# Fitting a minibinder to a YjgF-like protein

The surface this binder covers is built from helices and neighboring loops, with hydrophobic side chains scattered among glutamines and charged groups. It belongs to a YjgF-like protein from leotiomyceta, and the binder is a helical miniprotein of 87 residues.

Target sequence: MKKYHSTTSPFEQRIGYYRAVRHGQQIFVSGTTAVDPTSPPSAPKILFPGDARQQAQVALTECIKAVQALGGKGAESIVRVRMFVARNDICGDVGEGFRQVLGKQNGEEFGAAATMIVVHDGFIDRDMLVEIEVDAIV

Starting binder sequence: GRLELSREDREDLKVFARLYLRGNFEIVVILYYFKELLRRVSKRAGGKLPSEFAELAAKAAEAVKAKKSSEEDVAEFKEFVRRALSQ

Structure prediction before any mutation:
Amino acid sequence: MKKYHSTTSPFEQRIGYYRAVRHGQQIFVSGTTAVDPTSPPSAPKILFPGDARQQAQVALTECIKAVQALGGKGAESIVRVRMFVARNDICGDVGEGFRQVLGKQNGEEFGAAATMIVVHDGFIDRDMLVEIEVDAIV
Amino acid sequence: GRLELSREDREDLKVFARLYLRGNFEIVVILYYFKELLRRVSKRAGGKLPSEFAELAAKAAEAVKAKKSSEEDVAEFKEFVRRALSQ
């Protein structure tokens, strides 16, 4: 039986999807951007415009919160991260944001399988620099 | 004053605490989440926060707007998380 997690994110309402879905021990978090959840669905606002590192940190944090909301152990439960980046020249900034939130640091045994891909023509809003989805196992 | 924290608020605070331990270099993002948590609490309480938390929320909002944080802001955030989780 599936369990669902919703937030006040305007795109969830506008498009009709859940932030995350759990089935059994698996949690799947929808593609997540640094959208301001207090912005109206008719005029979504993107946080930290022009700053891909901070946007990556927000997107990852929202993914972690969603995993936790469905009974995961936050970052520890995440096994797969996919990062879609608007342009090649900001991949380094997205990578640094990922390193700071979920990346292995200083020889520690920690992390998730990760993919980073530059997408053609960007995302649904031109201020969106990165979109991130994660899978977790509880 | 005490904060009226929901279960979701408490779970969010745990996420923020872990992020602080790992990513101390981007405290502005953590401060953004801190002010948004206080905004949610205030909204549930009819737009009111105890004055010390209203001051902290204002400091966090200013740091986010300036895209800068200080070691003092970090210390205040850390103390806020500790106190809120001990409620």
């Amino acid at each position: 039986m599936k369990k669902y997690h919703s937030t006040t994110s305007p795109f969830e309402q506008r498009i009709g999807y859940y932030r995350a879905v759990r089935h059994g021990q698996q949690i799947f978090v929808s593609g997540t951007t640094a959208v301001d959840p207090t912005s109206p669905p008719s005029a979504p606002k993107i946080l930290f415009p022009g700053d891909a590192r901070q946007q990556a940190q927000v997107a990852l944090t929202e993914c972690i919160k969603a995993v936790q909301a469905l009974g995961g152990k936050g970052a520890e439960s995440i096994v797969r991260v996919r990062m879609f980046v608007a342009r090649n020249d900001i991949c380094g900034d997205v990578g640094e944001g990922f390193r700071q939130v979920l990346g292995k640091q200083n020889g520690e045994e920690f992390g998730a399988a990760a993919t980073m891909i530059v997408v053609h023509d960007g995302f649904i809003d031109r201020d969106m620099l990165v979109e991130i989805e994660v899978d977790a196992i509880v | 004053g005490r904060l009226e924290l929901s279960r979701e608020d408490r779970e969010d605070l745990k996420v923020f605490a872990r992020l602080y331990l790992r990513g101390n270099f981007e405290i502005v993002v953590i401060l953004y989440y801190f002010k948004e948590l206080l905004r949610r609490v205030s909204k549930r309480a009819g737009g009111k926060l105890p004055s010390e938390f209203a001051e902290l929320a204002a400091k966090a909002a200013e740091a986010v707007k300036a895209k800068k944080s200080s070691e003092e802001d970090v210390a205040e955030f850390k103390e806020f998380v500790r106190r809120a989780l001990s409620q």

Nothing here comes from an assay: a model predicts every structure and every effect on binding. Each mutant is made from, and compared with, the best design so far, called the working design.

## K14H and V29Y

What happens when K14H and V29Y enter together? The binder's Lys14, in helix 1, has no steady target contact, while its Val29, in helix 2, rests against the target's Phe48, Gln54 and Gln57.

The mutant is far less likely to bind, by the model, and has no reliable placement on the target. Tyrosine may be too bulky for the valine's space, but the two mutations cannot be separated.

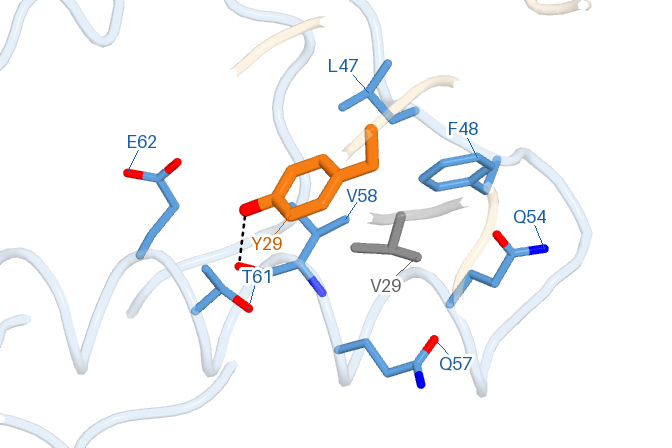
V29Y near the target's Phe48, Gln54 and Gln57, with the old side chain gray, the new one orange and target residues blue. Only one of the repeated predictions is pictured each time, with dashes for its possible hydrogen bonds; a bond that most other predictions lack is treated as absent in the text.

## E26T

How does the binder take E26T? Its loop residue Glu26 lies against the target's Arg53, Gln54 and Gln57, forming a salt bridge with that arginine.

This mutant is superior by the score and becomes the working design. Thr26 keeps only the Gln57 contact, but the binder's Arg22 now hydrogen-bonds to the target's Arg99 backbone and touches its Val101 and Leu102. The shorter side chain may let the binder settle in a way that outweighs the lost salt bridge.

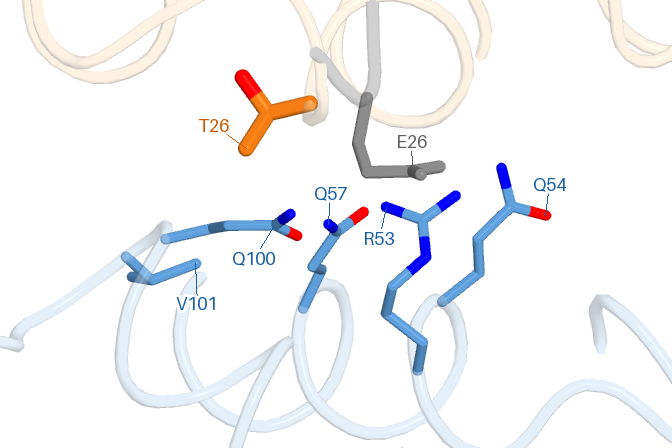
E26T beside the target's Arg53, Gln54 and Gln57.

## N24R

What does N24R do in the same binder loop, where Asn24 makes no lasting contact with the target?

The mutation is expected to hurt badly and is set aside. No dependable bound structure emerges, so contacts cannot explain the loss.

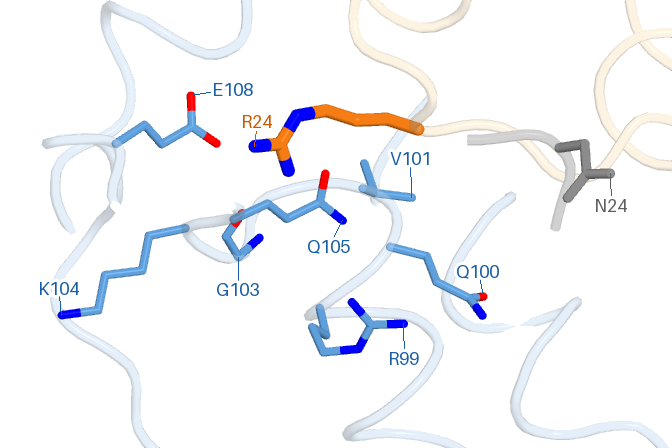
N24R laid onto the earlier design's pose, near the target's Gln100, Val101 and Gln105.

## V29P and Y33T

How does helix 2 respond to V29P with Y33T? The binder's Val29 touches the target's Phe48, Gln54, Gln57 and Val58. Its Tyr33 lies on the target's Thr61 and Glu62, hydrogen-bonding to Glu62 and the Val58 backbone.

By the score, the pair is far inferior, and the binder's position becomes uncertain. Proline can distort a helix and threonine lacks tyrosine's reach, so either could be responsible.

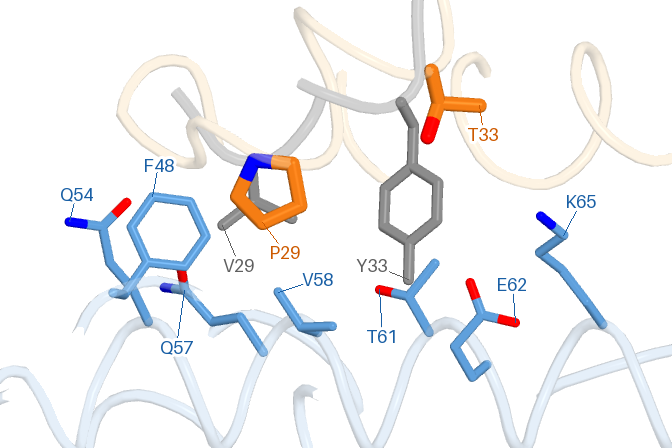
V29P and Y33T opposite the target's Phe48, Val58, Thr61 and Glu62.

## N24R and K67Q

What if N24R is paired with K67Q? The binder's Asn24 has no steady partner, and its loop residue Lys67 only grazes the target's Pro49.

The model finds this mutant more likely to bind, and both mutations join the working design. Gln67 hydrogen-bonds to the target's Gln54, while Arg24 finds no regular contact. The backbone of the binder's Phe25 gains a hydrogen bond to the target's Gln57. Meanwhile the binder's Glu11 loses its hydrogen bond to the target's Gln68, and the binder's Arg40 nears the target's like-charged Lys65.

Since N24R alone fares poorly, K67Q makes the difference in this background, plausibly through its new hydrogen bond. Whether Arg24 contributes anything remains unknown.

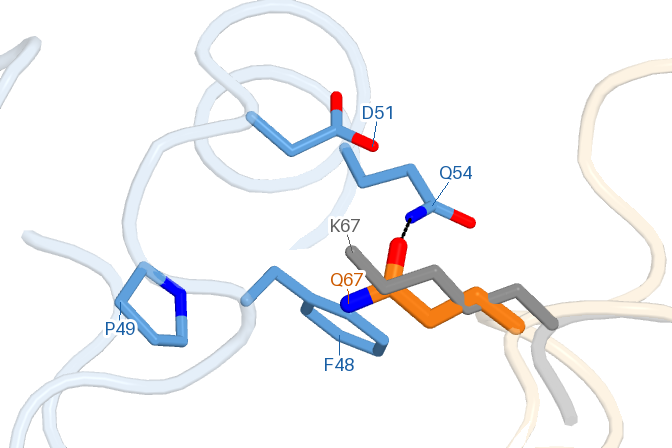
K67Q with the target's Phe48, Pro49 and Gln54.

## E11G

What comes of removing a helix 1 side chain with E11G? In the working design, the binder's Glu11 merely brushes the target's Gln68.

The mutation is expected to help and is carried forward. Gly11 hydrogen-bonds through its backbone to that glutamine, a bond the starting design also has. Glycine usually costs helix stability, but here it may ease the approach to the backbone.

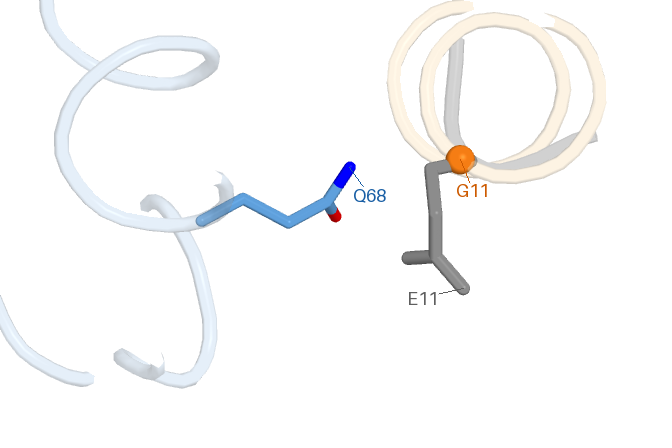
E11G next to the target's Gln68.

## Y33Q

Can glutamine stand in for tyrosine in Y33Q? The binder's Tyr33 leans on the target's Thr61 and Glu62, with hydrogen bonds to Glu62 and the Val58 backbone.

Binding is far less likely, by the model, which settles on no clear complex. Glutamine can form hydrogen bonds but, like threonine, lacks the ring, suggesting that this site needs tyrosine's reach and packing surface.

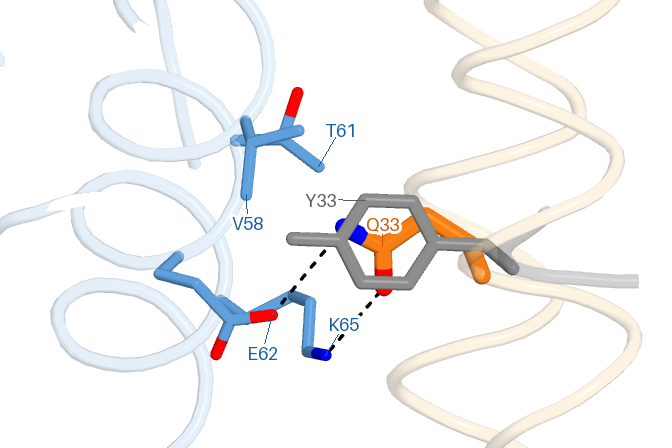
Y33Q facing the target's Val58, Thr61 and Glu62.

## V15M

How does a longer hydrophobic side chain fare in V15M? The binder's Val15, in helix 1, sits against the target's Ile64 and Lys65.

The mutant is far inferior by the score and cannot be placed with confidence. Methionine may need more room than lies between the two helices.

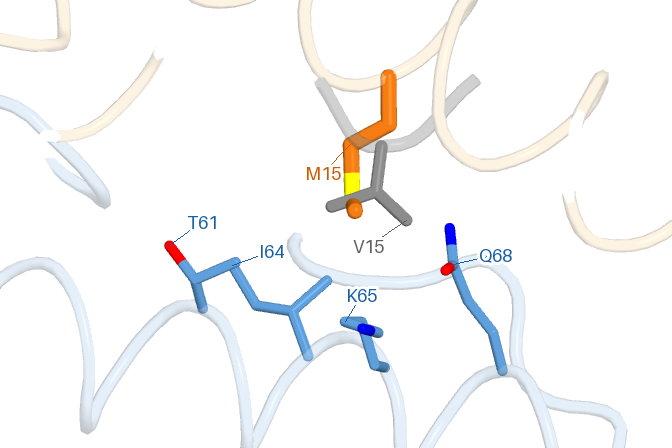
V15M beside the target's Ile64 and Lys65.

## R22V

What follows from R22V in helix 1? The binder's Arg22 hydrogen-bonds to the target's backbone at Arg99, Gln100, Val101 and Gly103. It also touches the target's Val101, Leu102 and Gln105, and its own backbone bonds to that glutamine.

This mutation is expected to hurt greatly, and no trustworthy complex results. A likely reason is that valine is short and its side chain cannot donate hydrogen bonds to the carbonyls at the end of the target's helix.

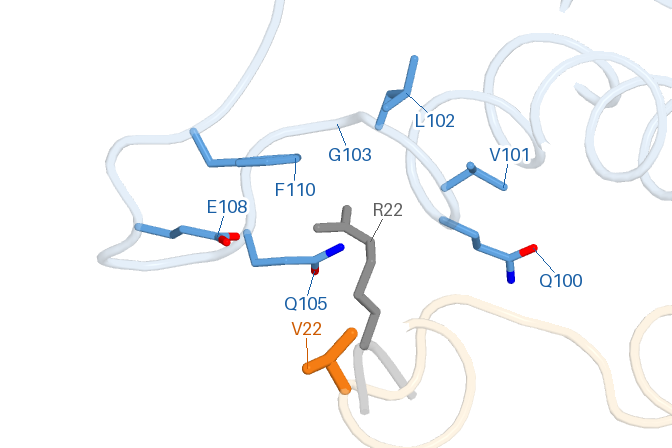
R22V near the target's Val101, Leu102, Gly103 and Gln105.

## I30F

What about I30F, which enlarges a residue in the binder's helix 2 that has no steady target contact?

The model rates the mutant much less likely to bind. Phe30 does not engage the target either. The binder's Arg24 gains contacts with the target's Gln100 and Val101, but its Leu19 leaves the target's Thr61, and its Arg22 loses bonds to the target's Arg99 and Gln100. The ring may shift the binder's own helices and disturb the interface indirectly.

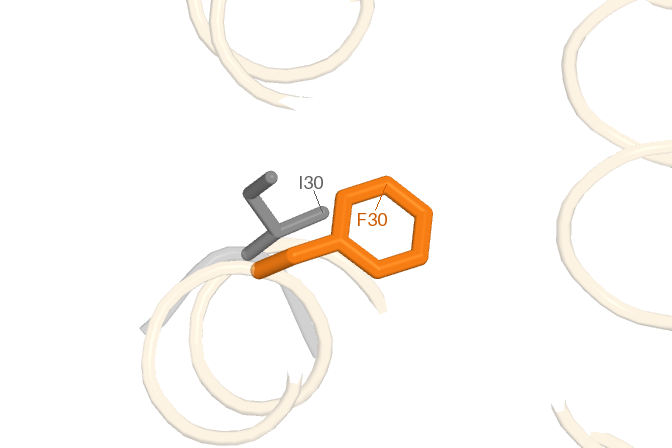
I30F, with no target residue close enough to be drawn.

## E36D

What is the effect of E36D, which shortens a side chain but keeps its charge? The binder's Glu36, in helix 2, only skims the target's Thr38.

By the score, the mutant is greatly inferior. Asp36 still skims that threonine, which the binder's Arg39 now touches. The binder's Arg22 picks up the target's Phe110 but loses Arg99 and Leu102, and the binder's Phe25 loses its bond to the target's Gln57. The local contact explains little, though aspartate's weaker preference for helices may matter.

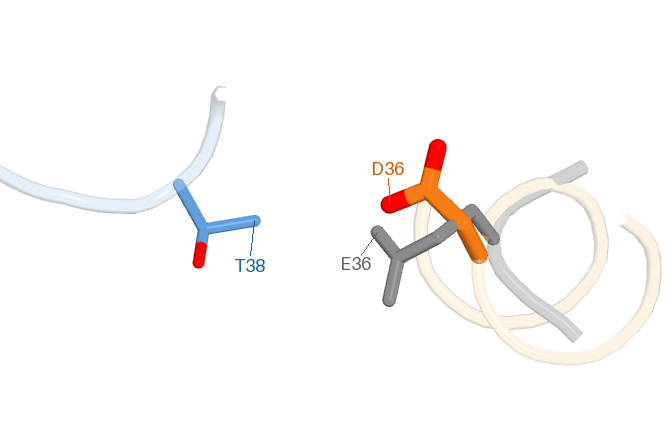
E36D beside the target's Thr38.

## R18I

Where does R18I lead? The binder's Arg18, in helix 1, makes only glancing contact with the target's Ala75, Glu76 and Phe110.

It is expected to hurt severely. Ile18 has no stable partner, and the binder's Arg22 loses its bonds to the target's Arg99 and Gln100 and its packing against Val101. New contacts from the binder's Arg24 and Arg39 do not compensate. Arg18 may help position Arg22, one helical turn away.

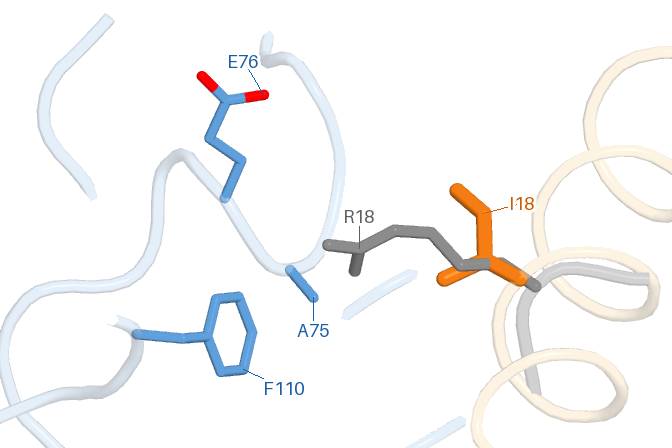
R18I near the target's Ala75, Glu76 and Phe110.

## E36K

How does a charge reversal, E36K, play out where the binder's Glu36 lightly touches the target's Thr38?

The mutant is much less likely to bind, by the model. Lys36 sits near the target's Lys65. The binder's Arg18 gains the target's Ala75, but its Leu19 loses the target's Thr61 and its Arg22 loses the target's Arg99 and Leu102. Repulsion is plausible, yet aspartate also fares poorly, so glutamate's length and charge may both count.

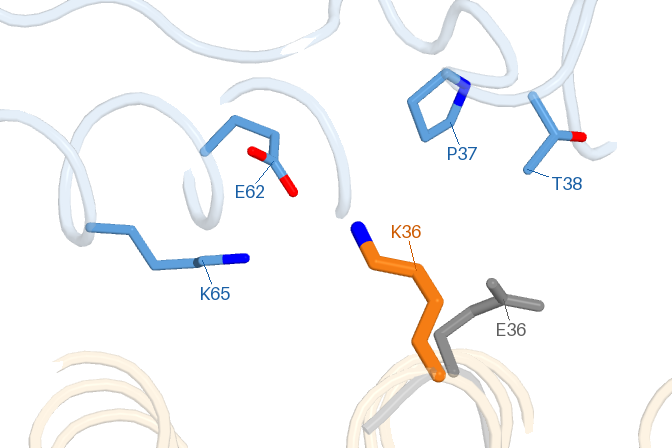
E36K with the target's Thr38, Glu62 and Lys65.

## R22Y and F25Y

What do two tyrosines bring in R22Y with F25Y? The binder's Arg22 bonds to the target's backbone between Arg99 and Gly103. Its Phe25 rests on the target's Gln100 and bonds through its own backbone to the target's Arg53 and Gln57.

The pair proves far inferior by the score. Tyr25 keeps the old contacts, while Tyr22 touches the target's Gln100, Val101 and Gln105 without hydrogen bonds. The binder's Leu19 and Thr26 also lose the target's Thr61 and Gln57, respectively. The missing arginine is the likelier cause, although this mutant does not isolate it.

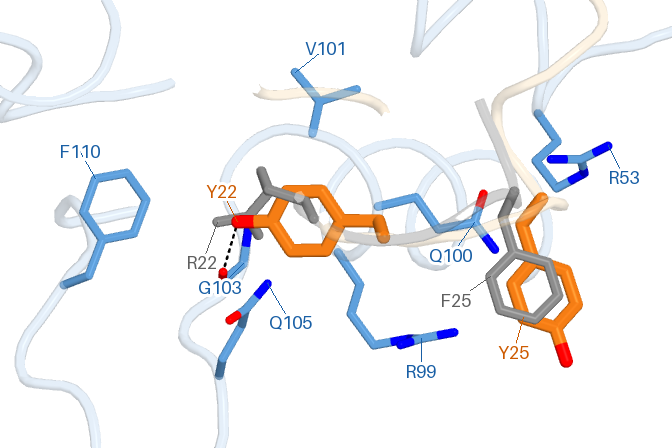
R22Y and F25Y among the target's Arg53, Gln100, Val101 and Gln105.

## E8Q and E36D

What happens when E8Q accompanies E36D? The binder's Glu8, in helix 1, has no consistent target contact, and its Glu36 just reaches the target's Thr38.

Together they are expected to hurt heavily, leaving the binding arrangement unresolved. E36D is already damaging alone, so E8Q offers no rescue, and its own effect is unclear.

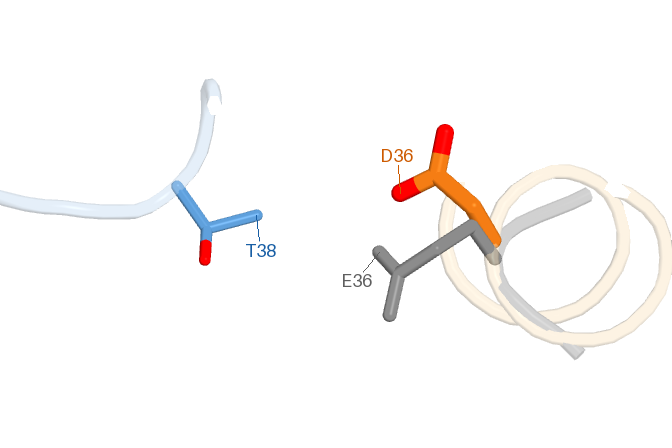
E36D in the double mutant, near the target's Thr38.

## R22H

Can histidine take arginine's role in R22H? The binder's Arg22 bonds to the backbone at the end of the target's helix and lies against the target's Val101, Leu102 and Gln105.

By the model, this mutant is far less likely to bind. His22 holds no steady contact. Although the binder's Thr26 gains a hydrogen bond to the target's Gln57, its Phe25 loses bonds to the target's Arg53 and Gln57, and its Leu19 leaves the target's Thr61. Like valine and tyrosine, histidine probably lacks arginine's combination of reach and hydrogen-bond donors.

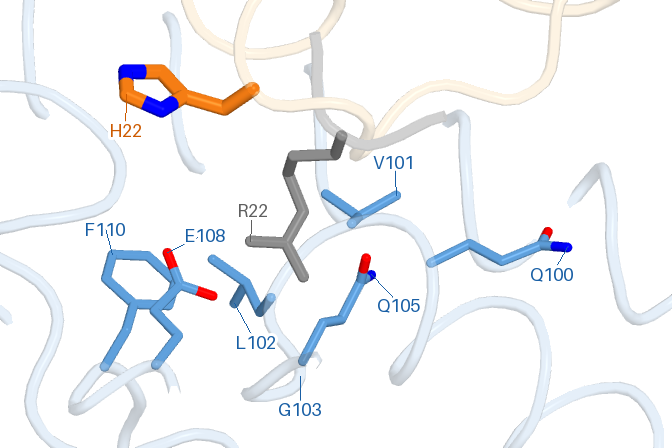
R22H beside the target's Gln100, Val101, Gly103 and Gln105.

## What this target wants from a binder

The best design carries E11G, N24R, E26T and K67Q, and by the model it is far more likely to bind than the start, with a confidently predicted interface.

Final binder sequence: GRLELSREDRGDLKVFARLYLRGRFTIVVILYYFKELLRRVSKRAGGKLPSEFAELAAKAAEAVKAQKSSEEDVAEFKEFVRRALSQ

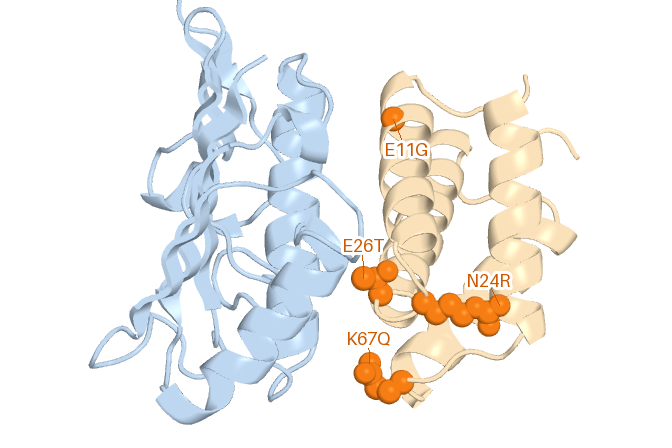
The whole final complex, with the target pale blue, the binder pale orange and side chains that differ from the start as orange spheres.

The predictions favor arginine at binder position 22, bonding to the target's backbone between Arg99 and Gly103, and tyrosine at 33, reaching the target's Val58, Thr61 and Glu62. Compact valines appear to suit positions 15 and 29, although 29 is only varied alongside other mutations. The binder's Leu19, Val28, Tyr32 and Val64, all unvaried, add packing around the target's Val101, Phe48 and Leu47.

The predictions also favor neutral residues over the original charged ones at three binder positions: threonine at 26 against the target's Gln57, glutamine at 67 bonding to its Gln54, and glycine at 11 offering backbone to its Gln68.

They argue against replacing the binder's Arg22 or Tyr33, or enlarging its Val15. They also favor keeping its Arg18, Ile30 and Glu36. These hardly meet the target, yet each single mutation there costs Arg22 part of its modelled hydrogen-bond network.